# Editing a nanobody against a Bacillales flavodoxin-like protein

The target is a flavodoxin-like fold domain-containing protein from Bacillales.

Target sequence: MKVLTVVSHPRRESLTFAIAERFIQGLKDAGHEVEIADLYGEEFNPLLYEQDEPDWDNPNKTYSPRVHAEMERLKRNDGLAFIFPLWWYSLPAMVKGYIDRVWNYGFAYGGTRLPHKKVLWIPLVGETEESLKKRNFVTMISHYLNAGLAGYTGIPQSEVAFLYNTLAEDIENEEEVKKHYESLFHRAYELGNTYSHSLTKK

Starting nanobody, numbered sequentially along the chain: QVQLVESGGGLVQVGGSLRLSCVVSGSLFDIGSVGWYRQAPGKRREMVADIGSLGTIYYAGSVKGRFTISRDNAKKTSYLQMNNVKPEDTGVYYCRLSLPRSYWGQGTQVTVSS

Predicted starting complex, target first:
Amino acid sequence: MKVLTVVSHPRRESLTFAIAERFIQGLKDAGHEVEIADLYGEEFNPLLYEQDEPDWDNPNKTYSPRVHAEMERLKRNDGLAFIFPLWWYSLPAMVKGYIDRVWNYGFAYGGTRLPHKKVLWIPLVGETEESLKKRNFVTMISHYLNAGLAGYTGIPQSEVAFLYNTLAEDIENEEEVKKHYESLFHRAYELGNTYSHSLTKK
Amino acid sequence: QVQLVESGGGLVQVGGSLRLSCVVSGSLFDIGSVGWYRQAPGKRREMVADIGSLGTIYYAGSVKGRFTISRDNAKKTSYLQMNNVKPEDTGVYYCRLSLPRSYWGQGTQVTVSS
Repeated sequence: MKVLTVVSHPRRESLTFAIAERFIQGLKDAGHEVEIADLYGEEFNPLLYEQDEPDWDNPNKTYSPRVHAEMERLKRNDGLAFIFPLWWYSLPAMVKGYIDRVWNYGFAYGGTRLPHKKVLWIPLVGETEESLKKRNFVTMISHYLNAGLAGYTGIPQSEVAFLYNTLAEDIENEEEVKKHYESLFHRAYELGNTYSHSLTKK
Repeated sequence: QVQLVESGGGLVQVGGSLRLSCVVSGSLFDIGSVGWYRQAPGKRREMVADIGSLGTIYYAGSVKGRFTISRDNAKKTSYLQMNNVKPEDTGVYYCRLSLPRSYWGQGTQVTVSS
């Protein structure tokens, strides 16, 4: 299937892009076509101005040209993936702004829904899984992304795959650091390689 | 310990070519991104090129089509081939390994003369 992979990080050499590279390789090895949206590299503006405010009386409102270009990019893809650092237990401003502007009235909701079969959310988490779980953040973030965003816009399959301990500050041994990042990279590859497996089960 | 050593800098005439090398000690090279950066006197350090561990490449617009980055994982070495050099390419060139912690070399001077 055609998968739009949205990547958000200000630096090309970041771990976020290294993870995206492995995920994309997994998608391609499984026979998927991949389109990449590098939000920072494409200079996407996350601010919603009046031109892109919904008009509740007009679901066919013409939004800004960039919003329509992004809606077309979404429509030509069958599935979605979002790869981003988890900032403040949520979507970074760039990703949130993309959703604010592009997942708009008359396209993503308001008598319509997104046409995608699946969305996969891949947040990179600086802290460990145990740390994030202690305050129920795994459940909270997963519910927001799956029910709040995917569910409301009609995407039938939504999954959150956290990548933990991306800072690895608790690991001093060089070989253990290497093994830790290799395990994150392997998981990213497998997420791509198995992207459509949940769809064939149902 | 991760250490990065750049070599291959020197004088080169406008329009000429120069090849820089960055040898990286340690096992993190295999999984890290390798970048080349340059700094002219009084200016900020800027990225020139980057190559991921699976070979994904980025070039700054100012060098695209003139410079080529590569990596040899067996030798733990990255190369920056600089062709058709210009006076504005003058500066200290640094190698960076990123994962996500950054490790930097000491730099090698490149001077483009007319």

All structures and binding effects here are a model's predictions, not measurements.

## Step 1: L28N

Q: Gain, loss or no change in predicted binding from L28N?

A: A large loss. In the starting design, our template, CDR1's Leu28 rests against the target's helical residues Glu174, Val177 and Lys178. With asparagine, no reliable bound arrangement emerges. This patch probably needs a hydrophobic partner, and leucine stays.

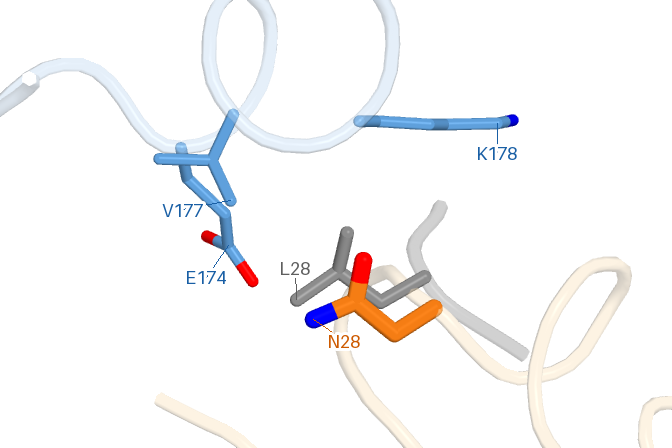
L28N beside target Glu174, Val177 and Lys178, with the old side chain gray, the new one orange and target residues blue. Throughout, dashed lines are the polar contacts of just the one model drawn; the text goes by what most predictions agree on, which may be fewer bonds.

## Step 2: S53G

Q: What is the expected affinity change for the S53G variant?

A: A large increase. Ser53 in CDR2 hydrogen-bonds to the target's Arg22. Glycine gives that up, but the binder's backbone gains hydrogen bonds to Glu21, from positions 53 and 54, and to Arg22, from Ile31. Removing the side chain seems to let the loop settle against the helix. This becomes the template.

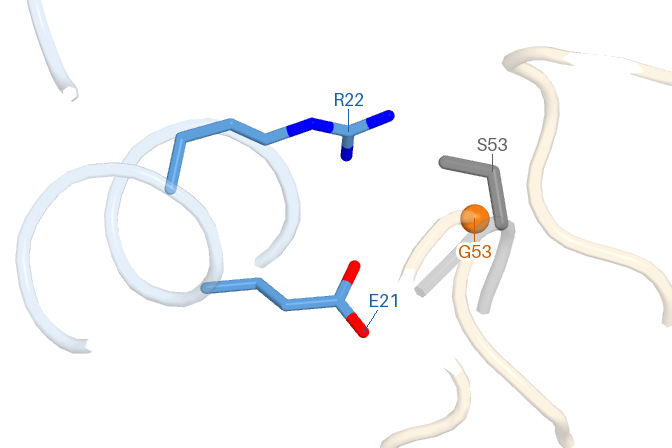
S53G with target Glu21 and Arg22.

## Step 3: G53Q

Q: How is G53Q predicted to affect binding?

A: It greatly impairs it. Glutamine reaches the target's Arg22, as serine did, but the backbone bonds from position 53 to Glu21 and from binder Ile31 to Arg22 disappear. Both side chains apparently obstruct a closer fit, so glycine remains.

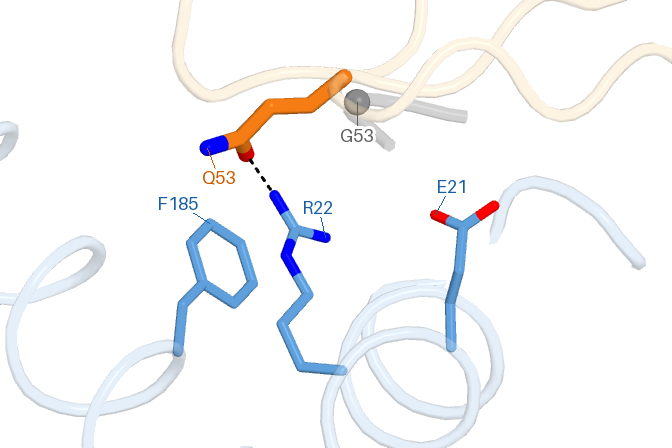
G53Q with target Glu21, Arg22 and Phe185.

## Step 4: G26V

Q: Does the model predict a gain, loss or no change from G26V?

A: A large loss. Gly26 in CDR1 only grazes the target's Glu174. Valine presses against it, while the binder's Leu28 loses contact with Glu174 and Ser27 stops packing against Lys178. The branched side chain may distort the loop. We keep Gly26.

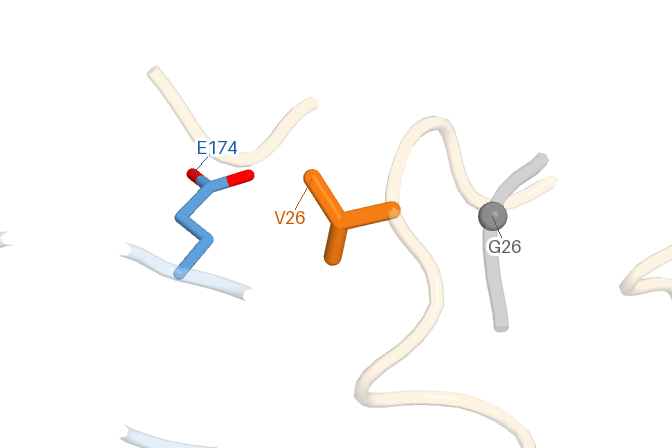
G26V with target Glu174.

## Step 5: L54W

Q: What affinity change is expected for L54W?

A: A large decrease. CDR2's Leu54 lies across the target's Glu21, Arg22 and Gln25. Tryptophan keeps Arg22 and reaches Tyr189, but positions 53 and 54 both lose their backbone bonds to Glu21. The bulky ring probably displaces the loop, and the template stands.

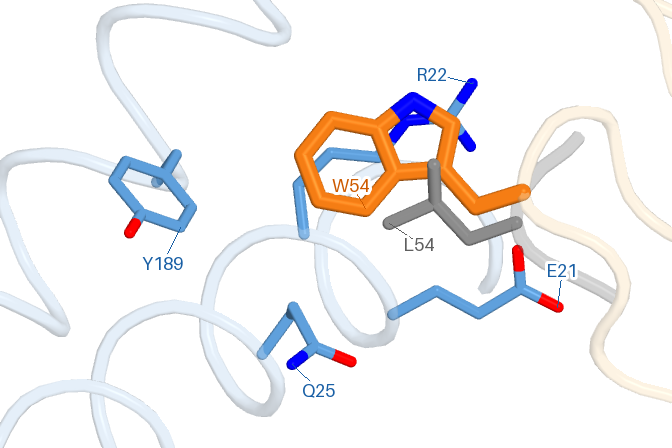
L54W with target Glu21, Arg22, Gln25 and Tyr189.

## Step 6: G52L

Q: What is the predicted binding outcome of G52L?

A: Improved binding. Gly52 in CDR2 hardly meets the target's Glu21, whereas leucine nestles against Glu13, Phe17 and Glu21. It likely fills a vacant space, with the phenylalanine ring as a good nonpolar partner. The edit joins S53G in the template.

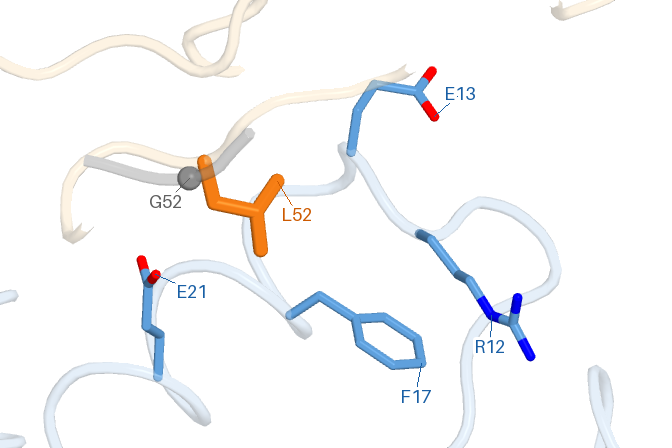
G52L with target Arg12, Glu13, Phe17 and Glu21.

## Step 7: Y58T

Q: Gain, loss or no change in modelled binding from Y58T?

A: Essentially no change. Tyr58 in CDR2 leans on the target's loop residue Arg12, and the smaller threonine does too. The aromatic ring looks dispensable, though the template retains it.

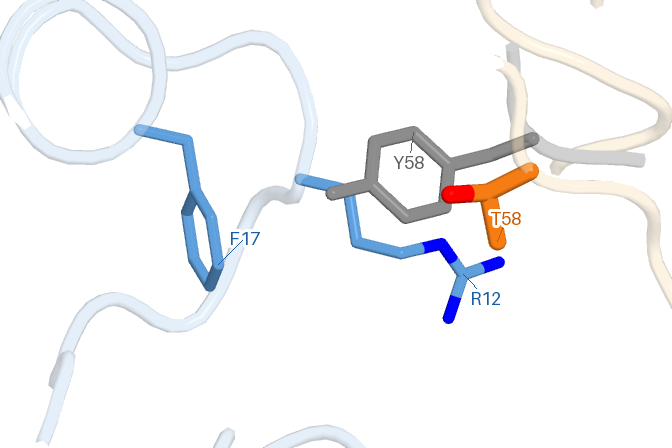
Y58T with target Arg12 and Phe17.

## Step 8: P100S

Q: What is the expected affinity change for the P100S variant?

A: An increase. Pro100 in CDR3 touches the target's Leu15 and Tyr181. Serine keeps Tyr181, trades Leu15 for Leu167 and hydrogen-bonds to the backbone of Thr166. Proline cannot donate such a bond, which may explain the gain, along with a less constrained loop. The template takes Ser100.

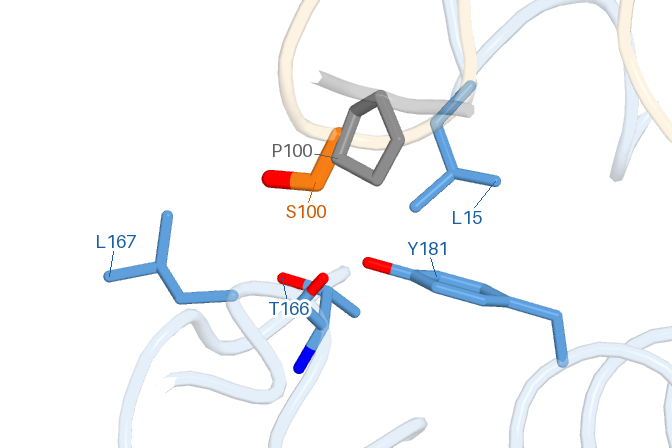
P100S with target Leu15, Thr166, Leu167 and Tyr181.

## Step 9: I31D

Q: What does the model predict for binding with I31D?

A: Impaired binding. CDR1's Ile31 sits against the target's Lys178 and Glu182. Aspartate forms a salt bridge with the lysine but puts negative charge beside the glutamate, and the binder's Ser27 and Leu28 let go of Glu174. A neutral side chain seems better suited between opposite charges, and isoleucine stays.

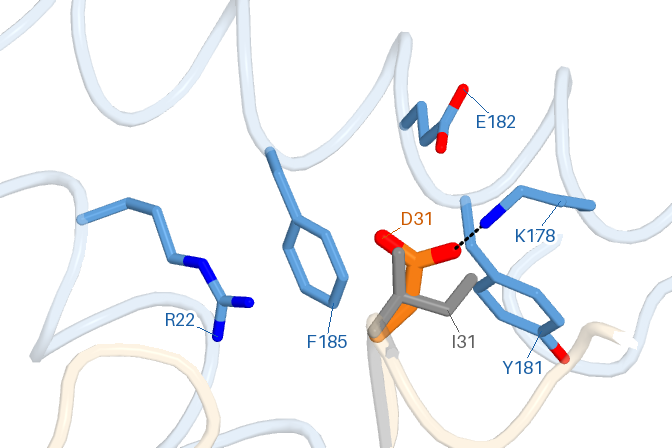
I31D with target Arg22, Lys178, Tyr181, Glu182 and Phe185.

## Step 10: S98R

Q: Is S98R a predicted gain, loss or no change?

A: A large loss. Ser98 in CDR3 hydrogen-bonds to the target's Glu13. Arginine makes a salt bridge there, but brings positive charge near the target's Arg11. The binder's Arg96 already pairs with Glu13, so crowding and repulsion may outweigh a second bridge. We keep serine.

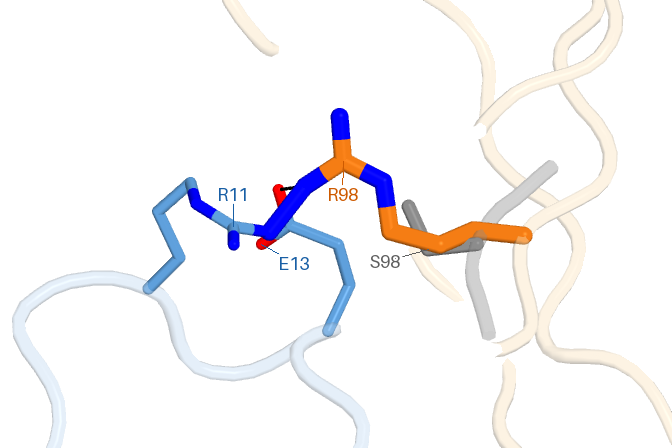
S98R with target Arg11 and Glu13.

## Step 11: Y58W

Q: What affinity change is expected for Y58W?

A: None to speak of. Tryptophan preserves tyrosine's contact with the target's Arg12 and adds Phe17. With threonine also tolerated, size appears to matter little at this CDR2 position. Tyr58 remains.

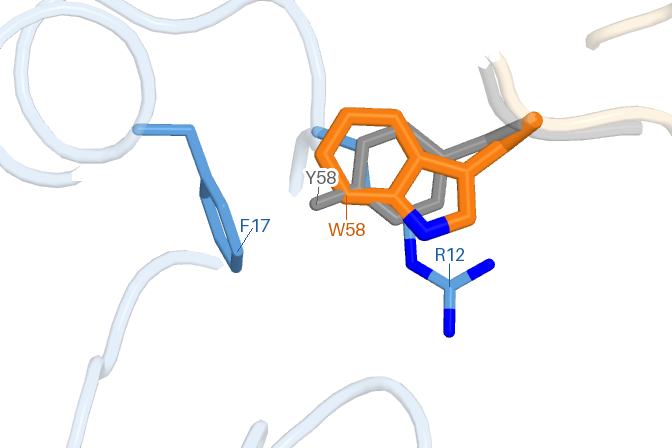
Y58W with target Arg12 and Phe17.

## Step 12: S27N

Q: How does predicted binding respond to S27N?

A: It is about unchanged. CDR1's Ser27 bonds to the target's Glu174 and Lys178 through its backbone, and to Glu174 and Glu175 through its side chain. Asparagine keeps all but the side-chain bond to Glu174, where it packs instead. Either small polar residue seems adequate, and the template keeps serine.

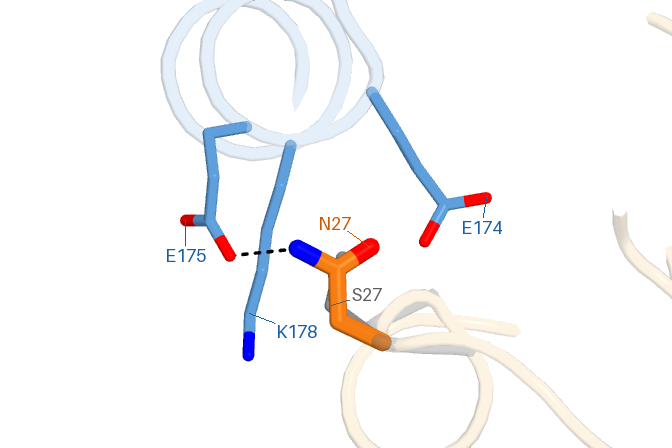
S27N with target Glu174, Glu175 and Lys178.

## Step 13: S33M

Q: Gain, loss or no change in computed binding from S33M?

A: A loss. Ser33 in CDR1 touches the target's Glu13, and methionine extends to Ala18 as well. The binder's Ser100 switches from packing against Tyr181 to hydrogen-bonding with it. These contacts offer no clear explanation for the decline. Ser33 stays.

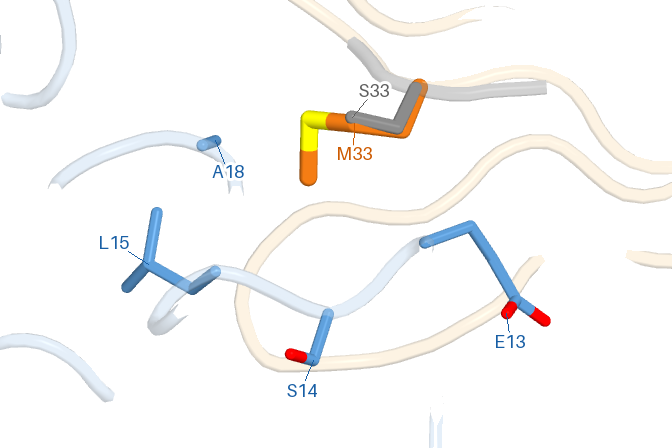
S33M with target Glu13, Ser14, Leu15 and Ala18.

## Step 14: R96F

Q: What is the expected affinity change for the R96F variant?

A: Hardly any. CDR3's Arg96 forms a salt bridge with the target's Glu13 but lies near the like-charged Arg11. Phenylalanine simply rests on Glu13. Losing both attraction and repulsion may roughly cancel out, and the template is unaltered.

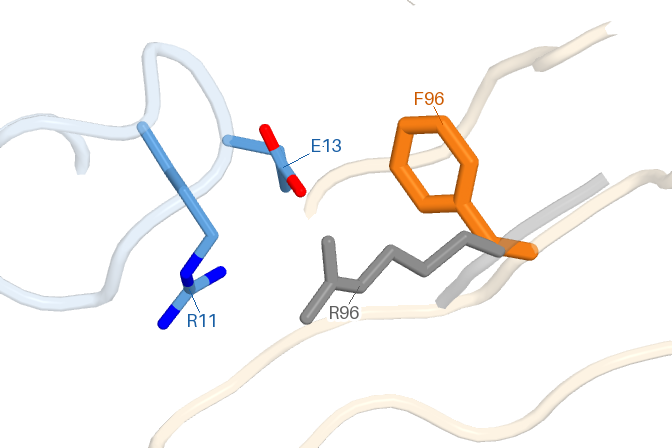
R96F with target Arg11 and Glu13.

## Step 15: L54P

Q: What is the predicted binding outcome of L54P?

A: Greatly impaired binding. Proline still touches the target's Glu21 but loses leucine's contacts with Arg22 and Gln25. Lacking a backbone NH, it also cannot donate a hydrogen bond to Glu21. Tryptophan lost that bond too, which suggests it matters to CDR2's fit. Leucine stays.

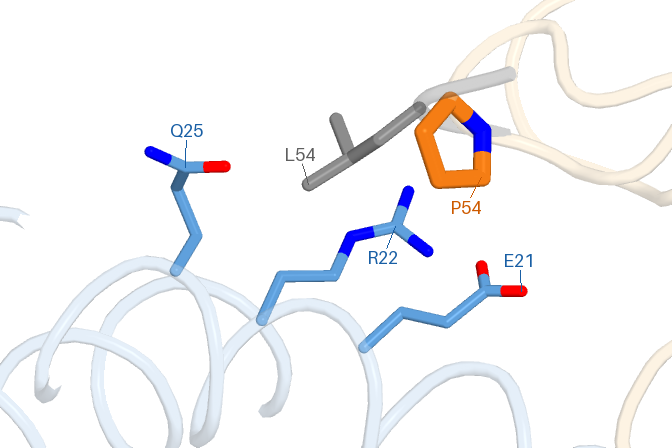
L54P with target Glu21, Arg22 and Gln25.

## The resulting design

The best design carries G52L/S53G/P100S. It is predicted to bind far better than the start, with a confidently modelled interface.

Final sequence: QVQLVESGGGLVQVGGSLRLSCVVSGSLFDIGSVGWYRQAPGKRREMVADILGLGTIYYAGSVKGRFTISRDNAKKTSYLQMNNVKPEDTGVYYCRLSLSRSYWGQGTQVTVSS

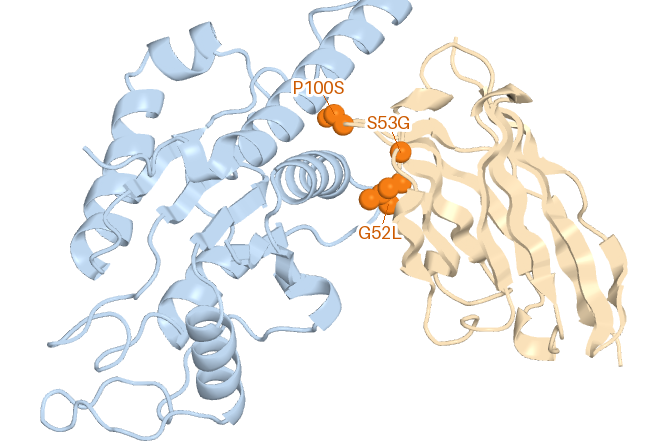
The final complex, with the target pale blue, the binder pale orange and side chains that differ from the start as orange spheres.

## What this target wants

The predictions favor a CDR2 whose backbone hydrogen-bonds closely to the target's Glu21. That means glycine at binder position 53, flanked by Leu52 against Phe17 and Leu54 across Glu21, Arg22 and Gln25. Avoid serine or glutamine at 53, and tryptophan or proline at 54.

Along the target helix from Glu174 to Glu182, they favor a CDR1 with glycine at 26, a small polar residue at 27, and hydrophobic Leu28 and Ile31. The binder's Asp30 supplies a salt bridge to Lys178, though no edit tests it.

In CDR3, serine is favored at 100, where it reaches the backbone of the target's Thr166. Around the target's Glu13, small serines at binder positions 33 and 98 fare better than methionine and arginine, respectively, while positions 58 and 96 tolerate quite different side chains.

Avoid adding a charge next to a like charge on the target: at both 31 and 98, a new salt bridge comes with weaker predicted binding.